A nanobody against a Kangiella Roadblock/LAMTOR2 domain protein

A phenylalanine flanked by two glycines on a strand was the most distinctive residue of this site, on a Roadblock/LAMTOR2 domain-containing protein from Kangiella. None of these nanobodies was made or assayed, so all structures and binding effects are predictions.

Target: MNKQHLENTFDVFINKYFDLEMISLCTADGFGILHKSKGKSDVELDRLSAITSSLVSLGDASSNQVIGGALNSTIVETDNGNLLIKKITMADKPLVLSIVTSKKMLLGEANYLIGQCEKRLSASF

Starting nanobody: DVQLVESGGGLVQAGGSLRLSCAASGFTVSRSATYWGRQAPGKGREWVSGIVGKDGYTAYASSVKGRFTISRDNAKNTLYLQMNNLKPEDTALYYCVKPRQPPASLWAPLDENDYWGQGTQVTVSS

In silico complex, binder last:
Amino acid sequence: MNKQHLENTFDVFINKYFDLEMISLCTADGFGILHKSKGKSDVELDRLSAITSSLVSLGDASSNQVIGGALNSTIVETDNGNLLIKKITMADKPLVLSIVTSKKMLLGEANYLIGQCEKRLSASF
Amino acid sequence: DVQLVESGGGLVQAGGSLRLSCAASGFTVSRSATYWGRQAPGKGREWVSGIVGKDGYTAYASSVKGRFTISRDNAKNTLYLQMNNLKPEDTALYYCVKPRQPPASLWAPLDENDYWGQGTQVTVSS
């Protein structure tokens, strides 16, 4: 993965959408690849990758046990905003893409946005 | 005890190839972040390439992308750097590096307090 492409993609989305507060990409086993946040952030970015990996692991286990299918995404909706986590594939390798939005962004819009981010990340250079 | 032992350096003509090896012990390379770094004479340390996690995500410095390939053999717990189309500016002491803390980014700065091997010298003649 090209660093400049990742940074440019994250910068485009962070700068375009006022209510998009953070974009994060990590490995399925919790190693951070790149994180970008809007303005000041109190979030420990290295801990976010581990938390996201744990949520995906629990989501996968629940999906397989209860529904019989693989997890596609997880949404954490709160009084102050939303965390969307999506399993993606780039160059045939699994990754986890996450965004944090303010409460003002509708979940449908956030879900569309994370999908557009995935498309741009996977685009050929 | 984390140990990193590099080998495979040498003298090669410009345009040539070398393959570096790093035998690792005291940790599992397939569950870690590991890097190749280098230090040219009179210069600071430069991050060259990294491989991360069980799925083996790789990244490269722009100066080596397309010429160098990082890989690993998980059964031998060994990291490799295949260097092709070598240039005189690739002349450096090459190090295998393991961060002490999981990095927040693939392109995290190298830290002198990380685990470093002794290095293997690569010299590219013009």
């Amino acid at each position: 993965m090209n660093k400049q492409h990742l940074e440019n993609t994250f910068d485009v989305f962070i700068n375009k959408y006022f209510d998009l507060e953070m974009i994060s990409l990590c490995t399925a086993d919790g190693f951070g690849i790149l994180h970008k946040s809007k303005g000041k952030s109190d979030v420990e970015l290295d801990r976010l990758s581990a938390i996201t990996s744990s949520l995906v692991s629990l989501g996968d286990a629940s999906s397989n046990q209860v529904i019989g299918g693989a997890l596609n995404s997880t949404i954490v909706e709160t009084d102050n905003g939303n965390l969307l986590i999506k399993k993606i594939t780039m160059a045939d390798k699994p990754l986890v893409l996450s965004i944090v939005t303010s409460k003002k962004m509708l979940l449908g819009e956030a879900n569309y946005l994370i999908g557009q981010c995935e498309k741009r990340l996977s685009a050929s250079f | 005890d984390v140990q990193l032992v590099e080998s495979g350096g040498g003298l090669v003509q410009a345009g040539g190839s070398l393959r570096l090896s790093c035998a690792a012990s005291g940790f599992t390379v397939s569950r870690s972040a590991t890097y190749w770094g280098r230090q040219a004479p009179g210069k600071g340390r430069e991050w060259v390439s990294g491989i991360v996690g069980k799925d083996g995500y790789t990244a490269y410095a722009s100066s080596v992308k397309g010429r160098f390939t990082i890989s690993r053999d998980n059964a031998k717990n060994t990291l490799y750097l295949q260097m092709n189309n070598l240039k005189p500016e690739d002349t450096a002491l090459y190090y295998c590096v393991k961060p002490r803390q999981p990095p927040a980014s693939l392109w995290a700065p190298l830290d002198e307090n990380d685990y470093w091997g002794q290095g293997t010298q690569v010299t590219v003649s013009s």

Numbering runs sequentially along each chain, not by an antibody scheme. That phenylalanine was target Phe31, and all three nanobody CDRs touched it. Each mutant was compared with the baseline, the best design up to that point. Mutated positions always belong to the nanobody.

1. Ala33 in CDR1, which rested on target Phe31, was changed to Gly, along with Ala59 to Gly in CDR2, which had no stable contact. Predicted binding was essentially unchanged, and neither was kept. Gly33 only grazed the ring, so the lost methyl apparently contributed little.

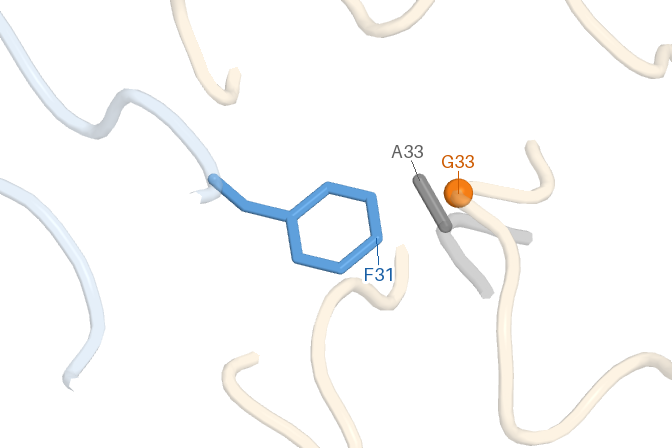
Ala33 to Gly beside target Phe31, with the old side chain gray, the new one orange and target residues blue. Only one of the repeated predictions is pictured each time, with dashes for its possible hydrogen bonds; a bond that most other predictions lack is treated as absent in the text.

2. This mutant combined Asp55 to Trp in CDR2 with Pro103 to His in CDR3. Asp55 had touched target Pro94 and made a backbone hydrogen bond to Lys93, while Pro103 skimmed target Gly32. The pair was predicted to improve binding and became the baseline. Trp55 spread over target Ala28, Asp29, Lys93 and Pro94, and His103 lay on target Gly30 and Phe31, bonding to the Asp29 backbone. The extra coverage probably outweighed two lost hydrogen bonds to target Ile33, though the credit cannot be divided.

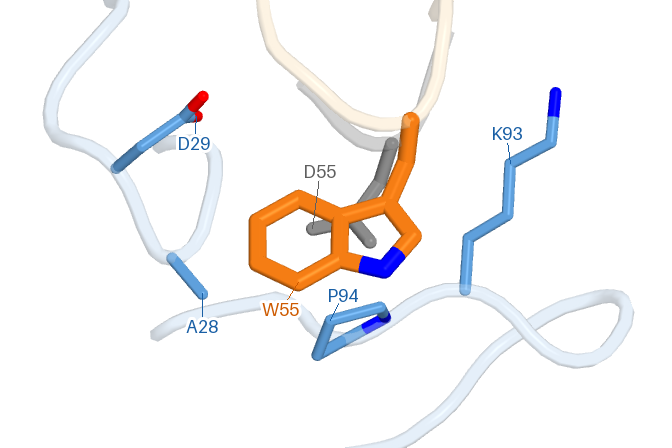
Asp55 to Trp, with target Ala28, Asp29, Lys93 and Pro94.

3. Tyr57 to Phe altered a CDR2 ring that lay against target Thr27, Lys93 and Leu95 and hydrogen-bonded to the Pro94 backbone. The mutant was superior by the score and was carried forward. Phe57 kept the packing without the bond. Perhaps the hydroxyl had not repaid the cost of shedding its water.

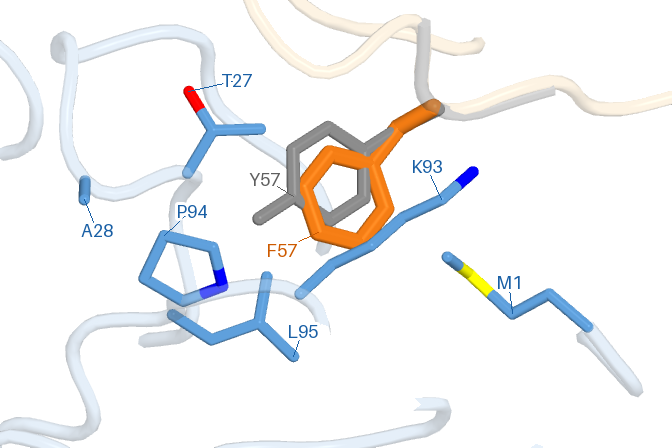
Tyr57 to Phe, with target Met1, Thr27, Ala28, Lys93, Pro94 and Leu95.

4. Trp55 to Ala came with His103 to Phe, replacing the rings that covered target Ala28 to Phe31, Lys93 and Pro94. Together they were predicted to impair binding and were dropped. Ala55 held only target Lys93, while Phe103 kept its packing and reached target Ala50 but could not bond to Asp29. Either loss might explain the result.

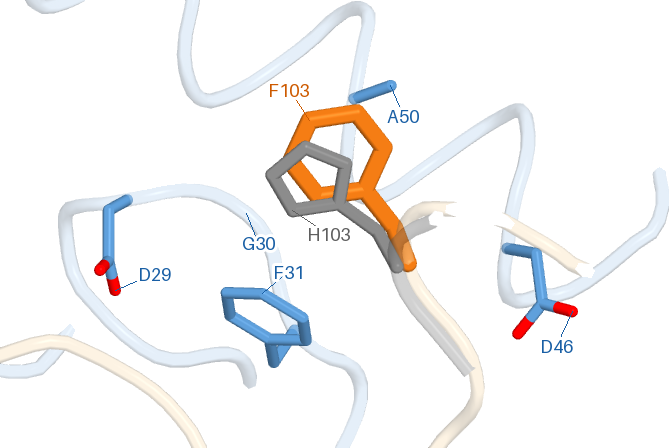
His103 to Phe, with target Asp29, Gly30, Phe31, Asp46 and Ala50.

5. Trp55 to Asp and His103 to Pro restored the starting residues at those same contacts, with Phe57 retained. This mutant was far inferior by the score. Asp55 touched only target Pro94, and Pro103 lost Asp29 and Gly30. CDR3 regained its bonds to target Ile33, but these apparently could not substitute for the two rings.

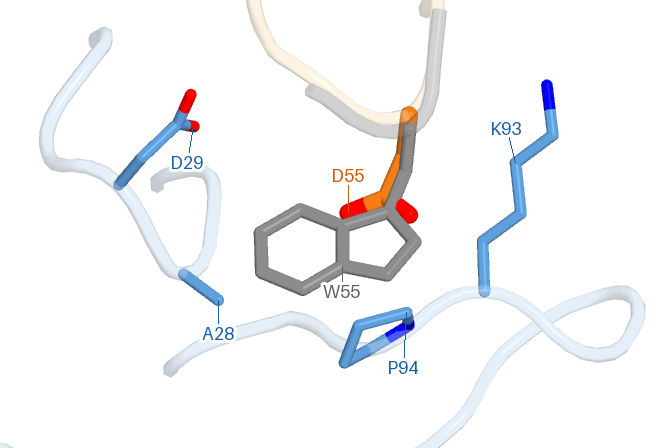
Trp55 to Asp, with target Ala28, Asp29, Lys93 and Pro94.

6. Gly53 to Tyr in CDR2 was paired with Trp107 to Asp in CDR3. The glycine had brushed target Asp29 and Phe31, and the tryptophan had covered target Met1, Lys3, Leu6 and Ile33. The mutations were predicted to impair binding severely. No reliable pose emerged, leaving the new contacts unknown. Crowding at 53 and a charge on a largely nonpolar patch were both plausible causes.

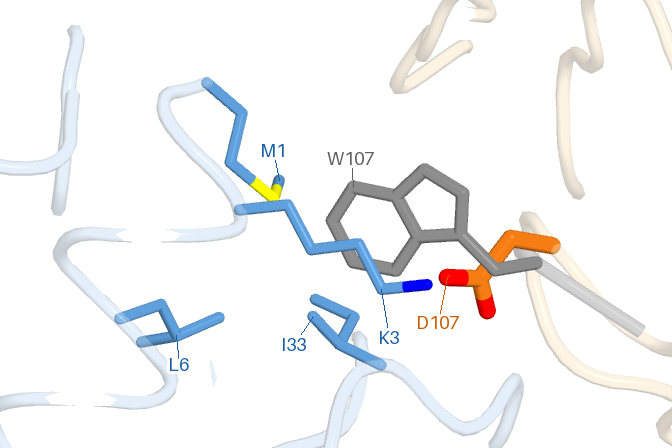
Trp107 to Asp laid onto the baseline's pose, with target Met1, Lys3, Leu6 and Ile33.

7. Ser32 to Lys in CDR1 accompanied Ser105 to Arg in CDR3. Ser32 had hardly reached target Phe31, while Ser105 touched target Gly32 and made a backbone hydrogen bond to Asp46. The mutant scored about level and was not kept. Lys32 stayed peripheral, and Arg105 traded the bond for a salt bridge with Asp46, possibly an even exchange.

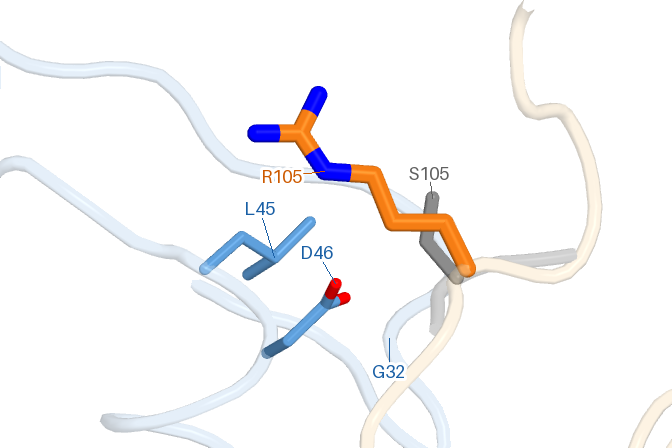
Ser105 to Arg, with target Gly32, Leu45 and Asp46.

8. Gly53 to Arg and Trp107 to Gly revisited the glycine near target Phe31 and the ring on the target's N-terminal patch. The result was greatly inferior by the score, and the model could not place the nanobody with confidence. As in mutant 6, added bulk at 53 coincided with losing the tryptophan, so neither could be blamed alone.

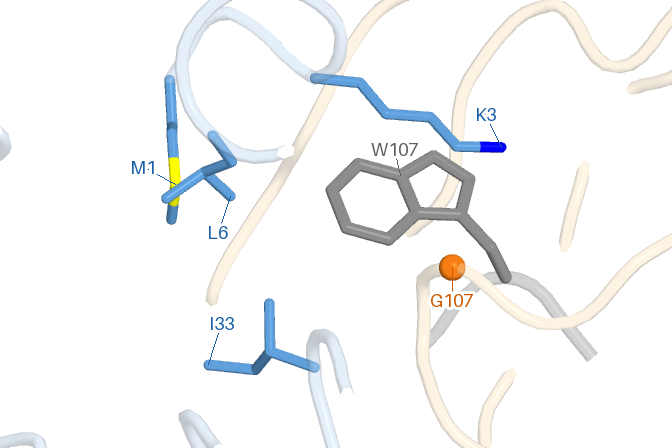
Trp107 to Gly, with target Met1, Lys3, Leu6 and Ile33.

9. Ala33 to Leu enlarged the side chain resting on target Phe31. This single mutation was predicted to impair binding sharply. Leu33 still touched the ring, but nanobody His103 lost target Asp29 and Gly30, and framework Lys65 lost its hydrogen bond to the target Met1 backbone. Since Gly had been tolerated, the likely problem was size, with leucine wedging the partners apart.

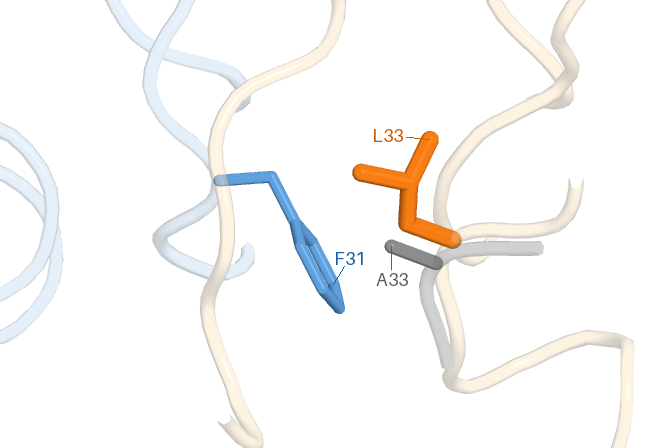
Ala33 to Leu beside target Phe31.

10. Arg31 to Lys changed a CDR1 residue that scarcely met target Phe31. Predicted binding held steady, and the baseline stayed. Lysine was equally marginal, as expected for a conservative swap at the rim.

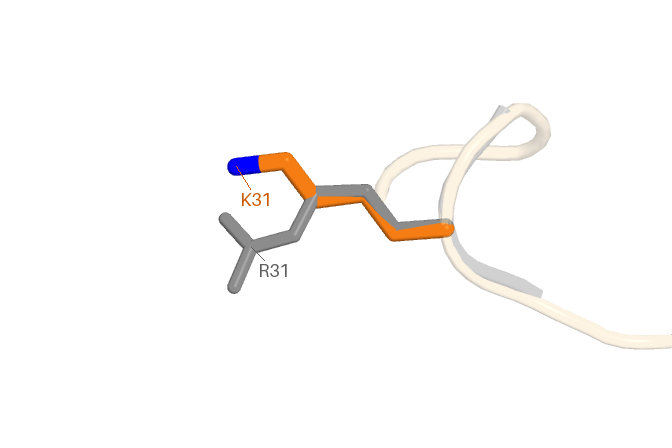
Arg31 to Lys, with no target residue near enough to draw.

11. Val52 to Ile in CDR2 came with Ala104 to Arg in CDR3. Val52 had sat on target Phe31, and Ala104 had lightly touched target Phe31, Gly32 and Asp46. The score hardly moved, and both were left behind. Ile52 added target Thr27, and Arg104 formed a salt bridge with Asp46. Such pairing may gain little where water competes for the charges.

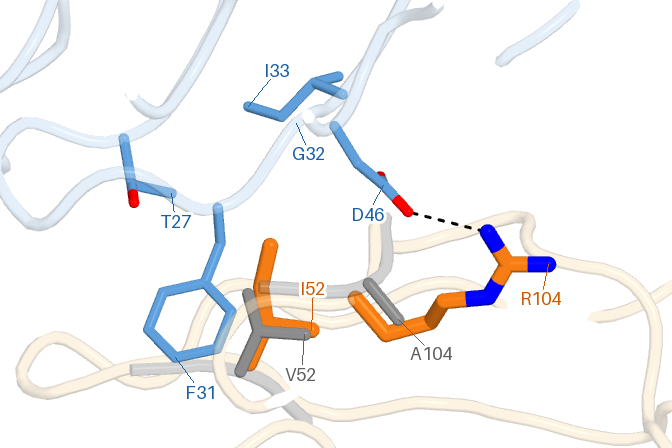
Val52 to Ile and Ala104 to Arg, with target Thr27, Phe31, Gly32, Ile33 and Asp46.

12. Phe57 to Thr replaced the ring on target Thr27, Lys93 and Leu95, while Gln101 to Tyr changed a CDR3 residue just reaching target Asp46. The mutant was inferior by the score. Tyr101 settled against Asp46, but Thr57 kept only Thr27, and nanobody Trp55 stopped packing on target Lys93. The thinner coverage there was the likelier cause.

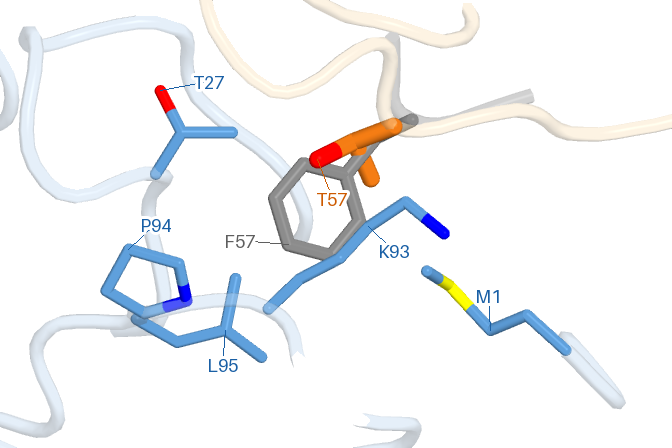
Phe57 to Thr, with target Met1, Thr27, Lys93, Pro94 and Leu95.

13. Arg31 to Tyr put a ring in place of the side chain on the fringe of target Phe31. No real change in binding was predicted, and it was not adopted. Tyrosine also made little contact, suggesting this position was too remote to matter.

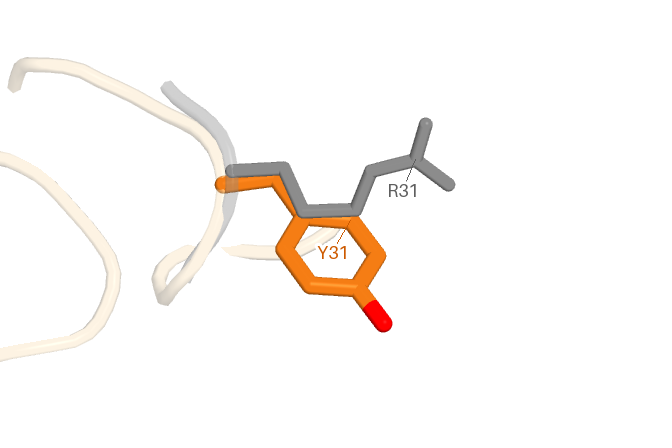
Arg31 to Tyr, with no target residue in drawing range.

14. Val52 to Phe was combined with Ser105 to Gln, at positions touching target Phe31 and target Gly32 and Asp46, respectively. A large impairment of binding was predicted. Phe52 still met Phe31, but nanobody His103 no longer did, and Gln105 left its partners for target Leu45. The new ring may have displaced the histidine, although the glutamine could also have been responsible.

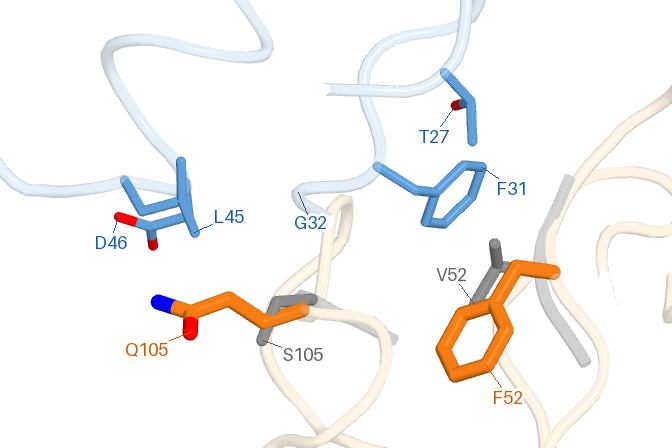
Ser105 to Gln and Val52 to Phe, with target Thr27, Phe31, Gly32, Leu45 and Asp46.

15. Ser105 to Asn, again beside target Gly32 and Asp46, came with Pro109 to Asp, a CDR3 position without lasting contact. The pair was predicted to improve binding and became the baseline. Asn105 fitted against target Gly32, Leu45 and Asp46 and bonded to the Asp46 backbone. Nanobody His103 reached target Ala50, and nanobody Ala104 gained a backbone bond with target Gly32. The short amide seemed to fit well, but Asp109, though still out of contact, may have helped by reshaping the loop.

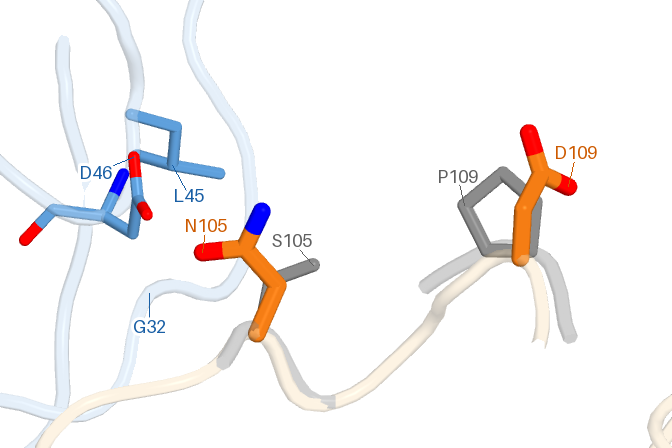
Ser105 to Asn and Pro109 to Asp, with target Gly32, Leu45 and Asp46.

16. Ser32 to Gly and Gly53 to Ser changed two residues that grazed target Phe31, the latter also Asp29. The mutant was comparable by the score, so the baseline stood. Ser53 touched target Thr27 and Phe31 and hydrogen-bonded to Asp29, but the new contacts of His103 and Ala104 from mutant 15 disappeared. The gains and losses may have cancelled.

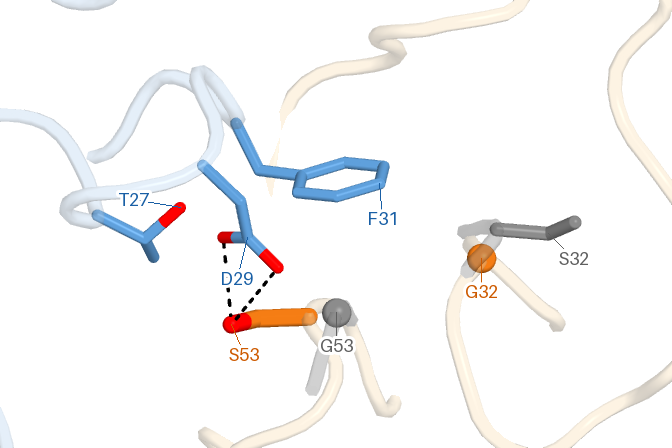
Gly53 to Ser and Ser32 to Gly, with target Thr27, Asp29 and Phe31.

The best design was mutant 15, carrying Trp55, Phe57, His103, Asn105 and Asp109. It was far superior to the start by the score, with a confidently predicted interface.

Final nanobody: DVQLVESGGGLVQAGGSLRLSCAASGFTVSRSATYWGRQAPGKGREWVSGIVGKWGFTAYASSVKGRFTISRDNAKNTLYLQMNNLKPEDTALYYCVKPRQPHANLWADLDENDYWGQGTQVTVSS

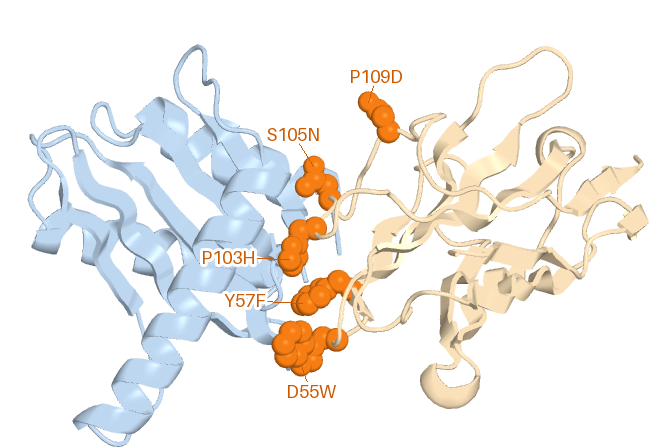
The final complex, with the target pale blue, the nanobody pale orange and the changed side chains as orange spheres.

Overall, the predictions favored compact residues around target Phe31: Ala or Gly at nanobody position 33, Val or Ile at 52, and Gly or Ser at 53. Rings covered the surrounding surface, with Trp55 over target Ala28, Asp29 and Pro94, Phe57 on Thr27, Lys93 and Leu95, and Trp107 on Met1, Lys3 and Ile33. His103 and Asn105 combined packing with hydrogen bonds to the target backbone at Asp29 and Asp46.

The predictions argued most clearly against Leu at 33. Larger residues at 52 and 53, Gln at 105, and loss of the rings at 55, 57, 103 or 107 also looked unfavorable, though only in paired mutations. Mutants with salt bridges to target Asp46, or with changes at nanobody positions 31 and 32, showed no predicted benefit.